Client: A methionine flanked by lysines sits at the heart of this site, on a stress-response A/B barrel domain-containing protein from Sordariomycetidae.

The target is: MATPRIHRVTLFKLPDPEAQKKLLDAYETLGREQSKDGKPYLLYLCAGAATSPDMRAQGYTVAAKTEFASEEDVAFYDEQCAAHGALKKMSMTLGLAEKPLTMSFSGSPLIS

The starting minibinder is: NNGMSYREQALERRIEKLSKALSSIIKLYIEDKENGGQYGYSDEFYADPLILAVQNFVNDIKKYEKAEKEGDIEKAKKLIQ

Structure prediction before any mutation:
């Protein structure tokens, strides 16, 4: 059987809309430039700003969702991917009050 | 702000953003060190965002100066915000 994907959710506390736009632009660049051994390797990438006020969001204003084929690809994303490294470094210039909240999990779609 | 020229407002705004970026980067560095290097980043890794923050400041000032020189009032006003 095919191994379930590794999913990652990353949440950013960026109250400044200018910072939010810069981060979303950086995620678009990540989508274009992500590469492992000369080939794209991310199975999914989506990022967006919160669509409406919601106190349950606890101040998080931007979310990103990424999906990987394997833990090896997750490690590459975290440790070696030049495009992701550039995104991490630029994101630190945006006035983050705290490091992004990041959670990874394994799973397959529950709806066909 | 009342009483400041557009140029003074642009400079003050850009200085404020630079100060916030530098403070944020330093805070993240300190938190990483206090948590035993949780992310595994070297001390030198944190230098790149600091350099980038200064470069962003310089580039943003250049954008304001270009808009002002060209008489593009709407673009200059957006760069103050």

Consultant: That is target Met92, which both binder helices touch. All structures here are modelled, and the effects on binding are computed from them, not measured.

Client: The first design is K17F+K27R. On binder helix 1, Lys17 forms salt bridges with target Asp16 and Glu18, and Lys27 hydrogen-bonds to the target's Ala97 backbone. What happens?

Consultant: Predicted binding is much stronger, making this the current lead. Phe17 rests against target Glu18, Ala19 and Leu94, while Arg27 only grazes target Leu96. The ring's nonpolar contact probably helps, though the swaps come together.

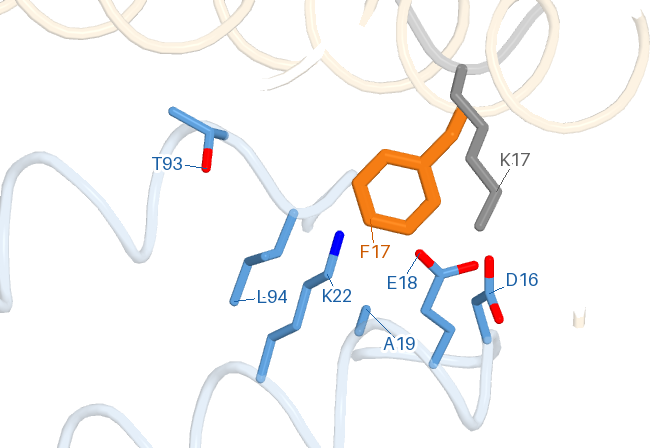
K17F near target Glu18, Ala19 and Leu94, with the old side chain gray, the new orange and target residues blue. These views use one predicted model apiece and draw its polar contacts as dashes; the text counts only contacts that most of the models share.

Client: And S24W+N56H? Binder Ser24 touches target Gly95 and hydrogen-bonds to the Leu96 backbone; Asn56 brushes target Thr93.

Consultant: Predicted binding is greatly reduced. No reliable bound arrangement emerges; perhaps tryptophan cannot fit so near the target's backbone.

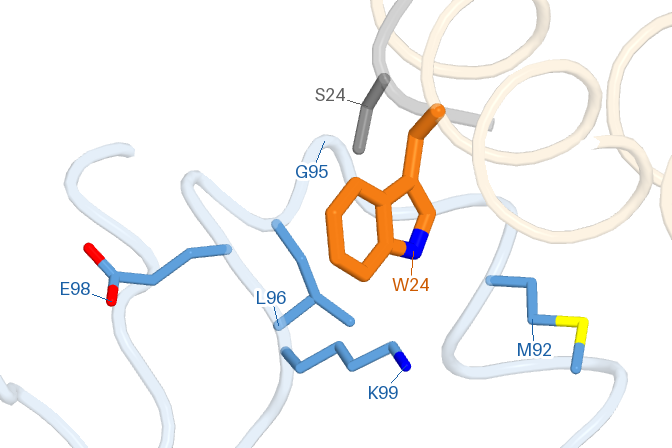
S24W beside target Gly95 and Leu96.

Client: What about A21T+L28Y+D32Y? Binder Ala21 meets target Thr93, Leu28 meets target Leu96 and Lys99, and Asp32 skims that lysine.

Consultant: This is expected to hurt badly. The binder's placement becomes uncertain, so contacts cannot identify a culprit.

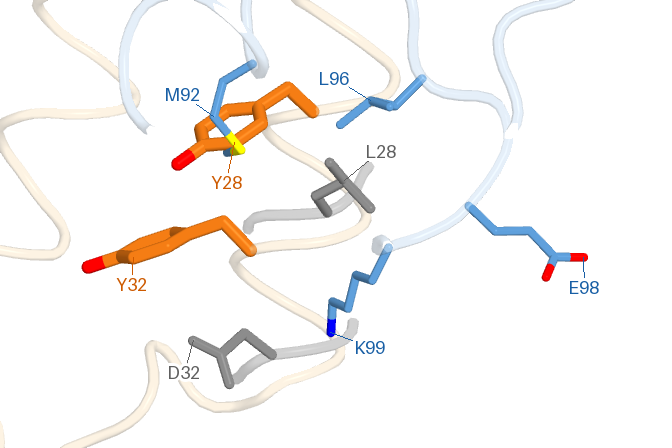
L28Y+D32Y laid onto the earlier pose, near target Leu96 and Lys99.

Client: And D32E alone, where the aspartate hardly reaches target Lys99?

Consultant: Predicted binding is essentially unchanged, so the lead stays. Glutamate keeps the charge and the same marginal contact.

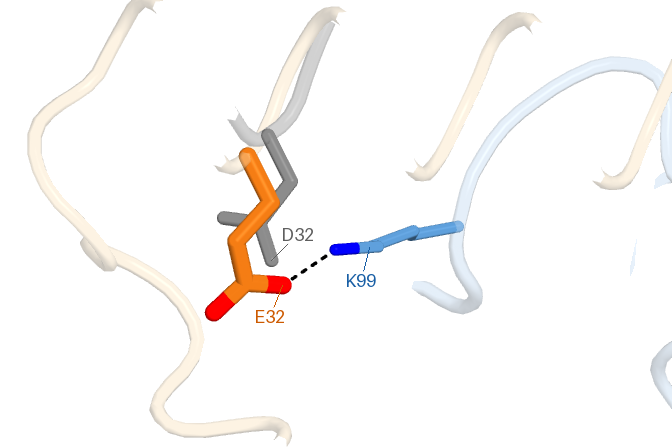
D32E beside target Lys99.

Client: P49A changes a helix 2 proline lying against target Lys89 and Met92. How does it fare?

Consultant: Predicted binding is improved, and the swap is kept. Ala49 still touches Met92, and binder Phe45 regains contact with Lys89. Alanine may steady the helix by supplying the backbone NH that proline lacks.

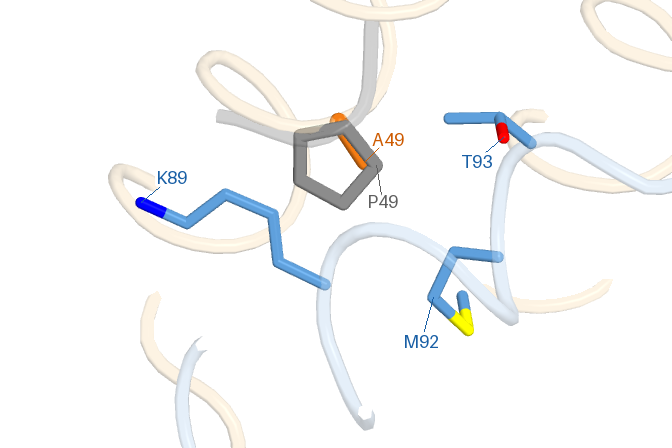
P49A near target Lys89 and Met92.

Client: What of S23A+D32E? Neither binder residue now has a steady target contact.

Consultant: Predicted binding is about the same, and neither swap is adopted. Glu32 pairs with target Lys99, but that salt bridge apparently adds little.

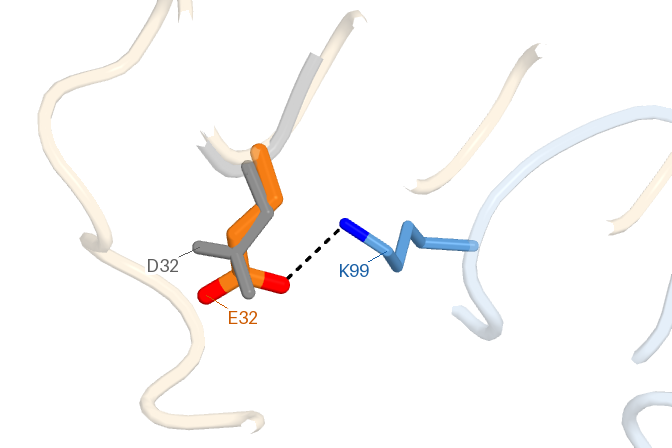
D32E with target Lys99.

Client: And R13F+A53T? Binder Arg13 pairs with target Asp16 and Glu18, and Ala53 sits against target Thr93.

Consultant: Predicted binding is far weaker. Phe13 finds no steady partner, Thr53 scarcely meets Thr93, and binder Phe17 and Ala21 lose contacts. Both the lost charge and threonine's branching could contribute.

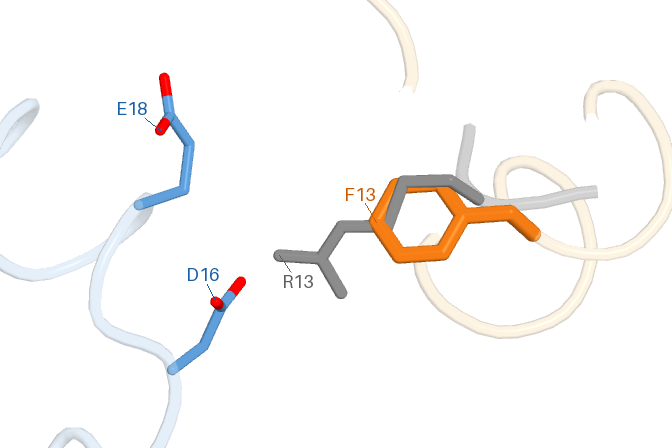
R13F near target Asp16 and Glu18.

Client: How about A10F+S23A+L28F? Binder Ala10 and Ser23 lack steady contacts, while Leu28 lies among target Met92, Leu96, Glu98 and Lys99.

Consultant: The combination is expected to enhance affinity and becomes the current lead. Phe28 keeps those neighbours, Phe10 and Ala23 remain unengaged, and binder Arg27 gains a hydrogen bond to the target's Ala97 backbone. The ring plausibly fills that patch better, though its effect is not isolated.

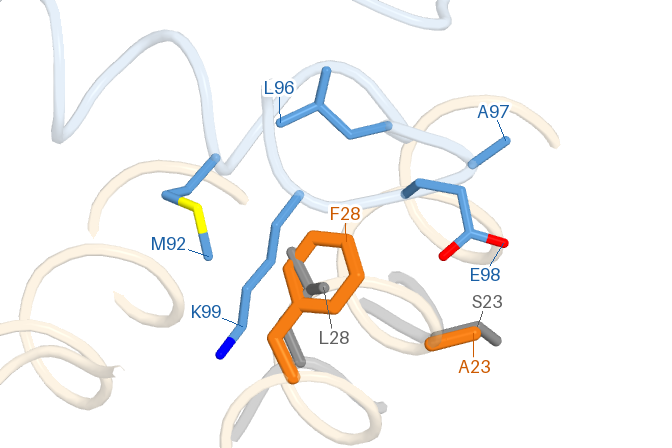
L28F+S23A with target Met92, Leu96, Glu98 and Lys99.

Client: And R13S+F28W+Y46F? Binder Arg13 pairs with target Asp16 and Glu18, Phe28 covers that patch, and Tyr46 touches target Met92.

Consultant: Predicted binding is sharply reduced. Ser13 loses both salt bridges, Trp28 trades target Glu98 for Pro100, and Phe46 retains Met92. Losing Arg13 is again a suspect, as is tryptophan's bulk.

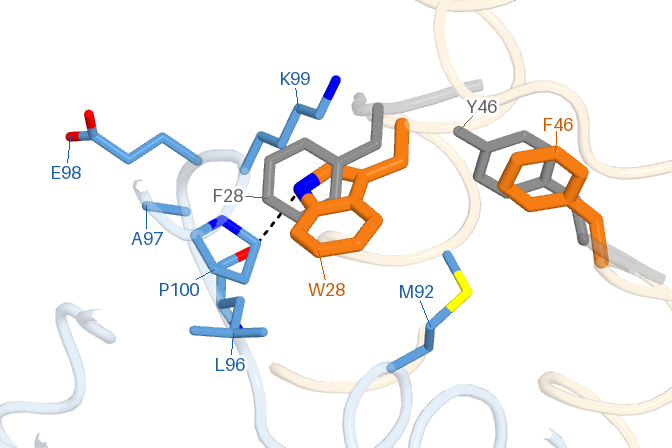
F28W+Y46F near target Met92, Glu98 and Pro100.

Client: What does A53Q do, replacing the alanine against target Thr93?

Consultant: It is expected to reduce affinity greatly. Gln53 still touches Thr93, but binder Arg13 and Arg14 lose their salt bridges. A larger residue here probably shifts the binder, which would also fit the design containing A53T.

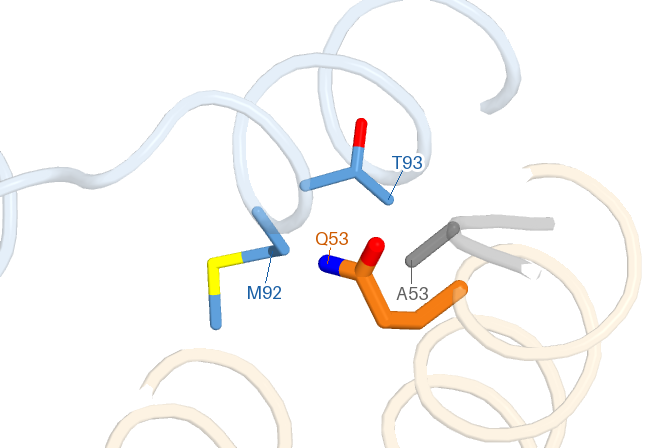
A53Q beside target Met92 and Thr93.

Client: And R27M+D32Y+L52R? Binder Arg27 bonds with target Ala97 and Glu98, Asp32 now pairs with target Lys99, and Leu52 covers target Lys89, Met90 and Thr93.

Consultant: Predicted binding is weaker. Met27 merely leans on Ala97, Tyr32 has no steady contact, and Arg52 keeps only Thr93. Lost polar bonds and poorer packing may share the blame.

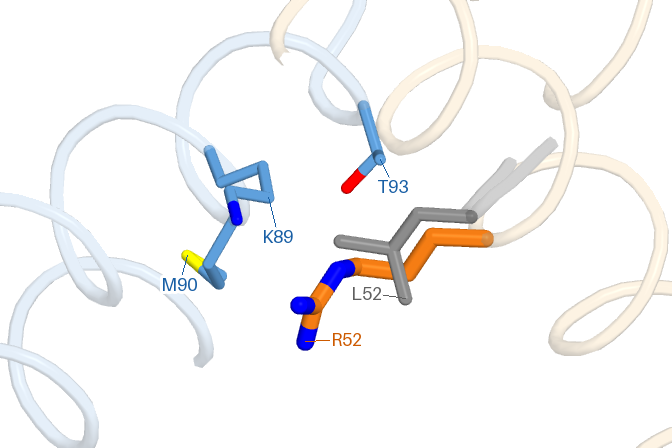
L52R near target Lys89, Met90 and Thr93.

Client: What about F17K+D32E? Binder Phe17 touches target Glu18, Ala19, Lys22 and Leu94; Asp32 pairs with target Lys99.

Consultant: That is expected to hurt. Lys17 pairs with target Asp16 but sits near the positive Lys22, and Glu32 hardly reaches Lys99. Since D32E alone is neutral in an earlier design, losing the ring is the likelier cause.

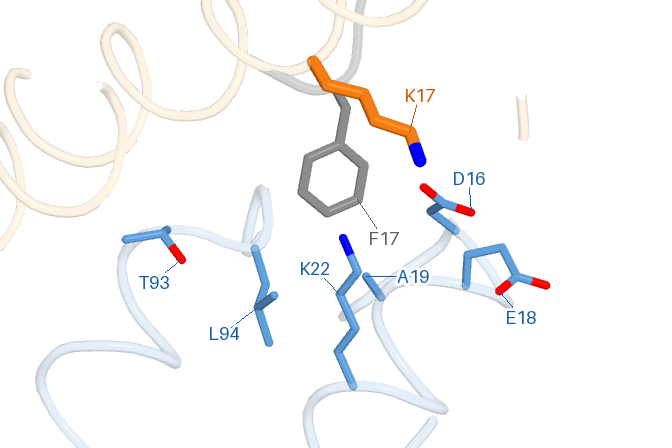
F17K near target Asp16, Lys22 and Leu94.

Client: And R14K+R27K+F28E? Binder Arg14 pairs with target Glu18, Arg27 bonds with target Ala97 and Glu98, and Phe28 occupies the patch beside target Met92.

Consultant: Predicted binding is much weaker. Lys14 keeps its bridge but nears target Lys22, Lys27 grazes Ala97, and Glu28 retains only Met92. Putting a charge where a ring packs is probably costly.

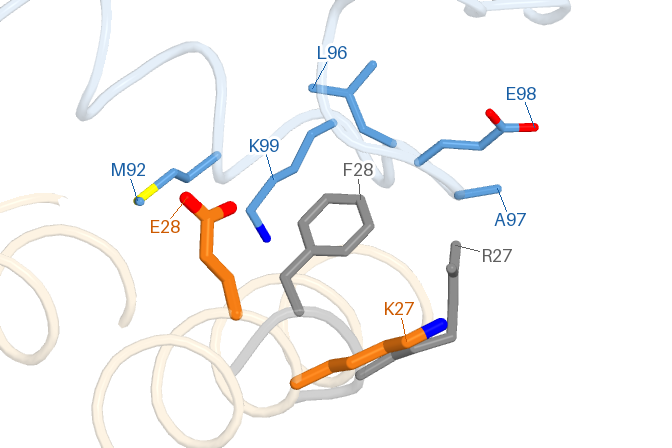
F28E+R27K near target Met92, Ala97 and Glu98.

Client: How does R14E fare, given the arginine's salt bridge to target Glu18?

Consultant: Predicted binding is reduced. Glu14 has no steady partner, and binder Arg13 loses its bridges too. The target's acidic patch likely repels the glutamate.

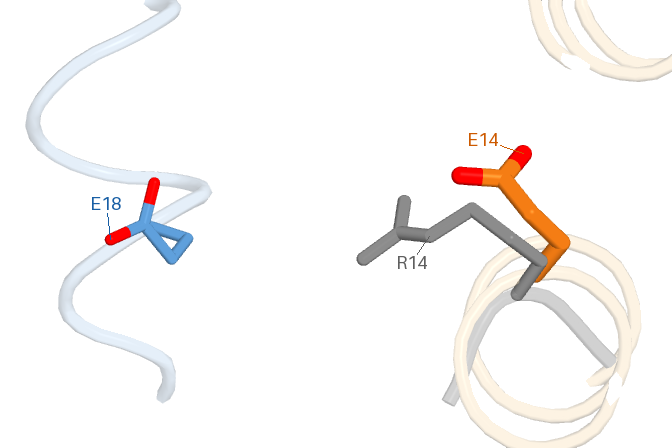
R14E beside target Glu18.

Client: And A21G+Y39M+F45L? Binder Ala21 meets target Thr93, loop residue Tyr39 brushes target Lys99, and Phe45 contacts target Lys88, Lys89 and Met92.

Consultant: Predicted binding is roughly unchanged, so the lead stands. Gly21 and Met39 make only glancing contacts, while Leu45 keeps Lys89 and Met92. New Met92 contacts from binder Tyr41 and Ala49 may offset the losses.

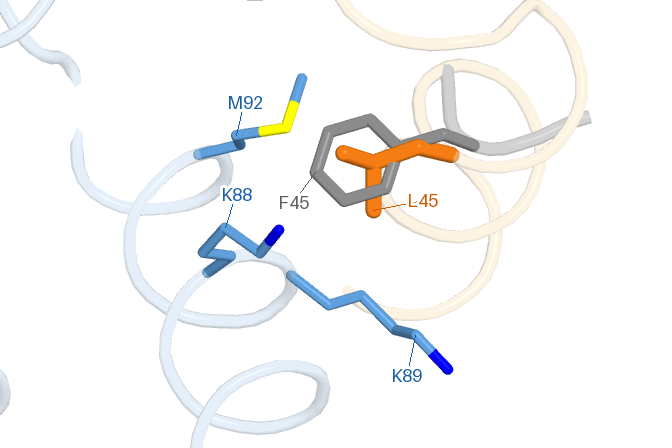
F45L near target Lys88, Lys89 and Met92.

Client: What about R27K alone? The arginine bonds to the target's Ala97 backbone and Glu98 side chain.

Consultant: Predicted binding holds about level, and Arg27 stays. Lysine makes both bonds, suggesting either positive side chain serves. That also points to Phe17 as the source of the first design's gain.

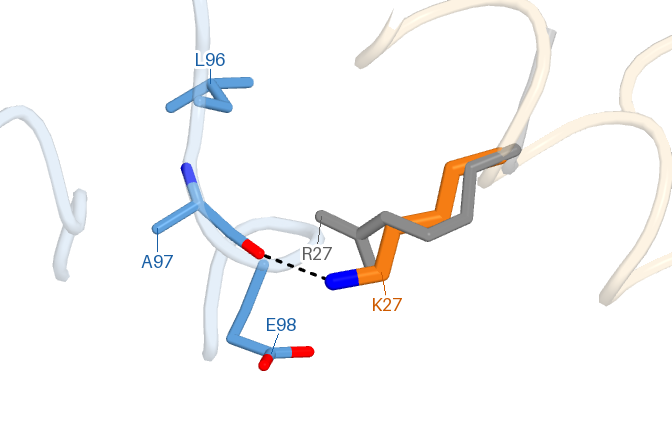
R27K beside target Ala97 and Glu98.

Client: Which design is best overall?

Consultant: The one carrying A10F+K17F+S23A+K27R+L28F+P49A, with a confidently modelled interface and much stronger predicted binding than the start.

Its sequence is: NNGMSYREQFLERRIEFLSKALASIIRFYIEDKENGGQYGYSDEFYADALILAVQNFVNDIKKYEKAEKEGDIEKAKKLIQ

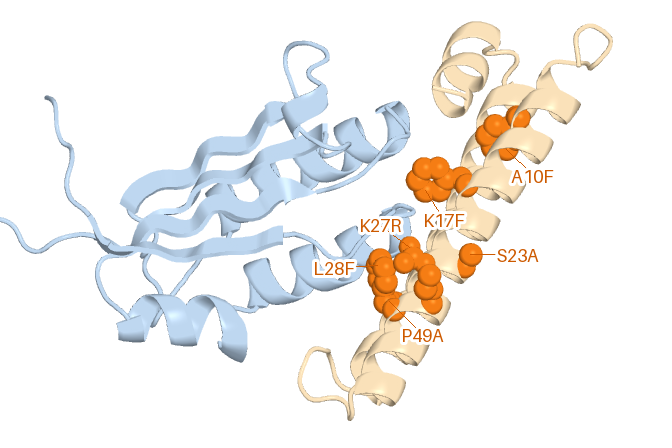
The final complex, with the target pale blue, the binder pale orange and side chains differing from the start as orange spheres.

Client: So what does this target want from a binder?

Consultant: The predictions favor two phenylalanines on helix 1: one at 17 against target Ala19 and Leu94 and, less certainly, one at 28 against target Met92 and Leu96. They favor positive side chains at binder 13 and 14, facing the target's Asp16 and Glu18 patch, and arginine or lysine at 27, facing target Ala97 and Glu98.

On helix 2, they favor alanine over proline at 49 and a small residue at 53 against target Thr93, with nonpolar side chains apparently suiting 45 and 52. They argue against a negative charge at 14 and extra bulk at 53. On evidence from combined swaps only, they also discourage removing binder Arg13, placing tryptophan at 24, or putting glutamate, tyrosine or tryptophan at 28.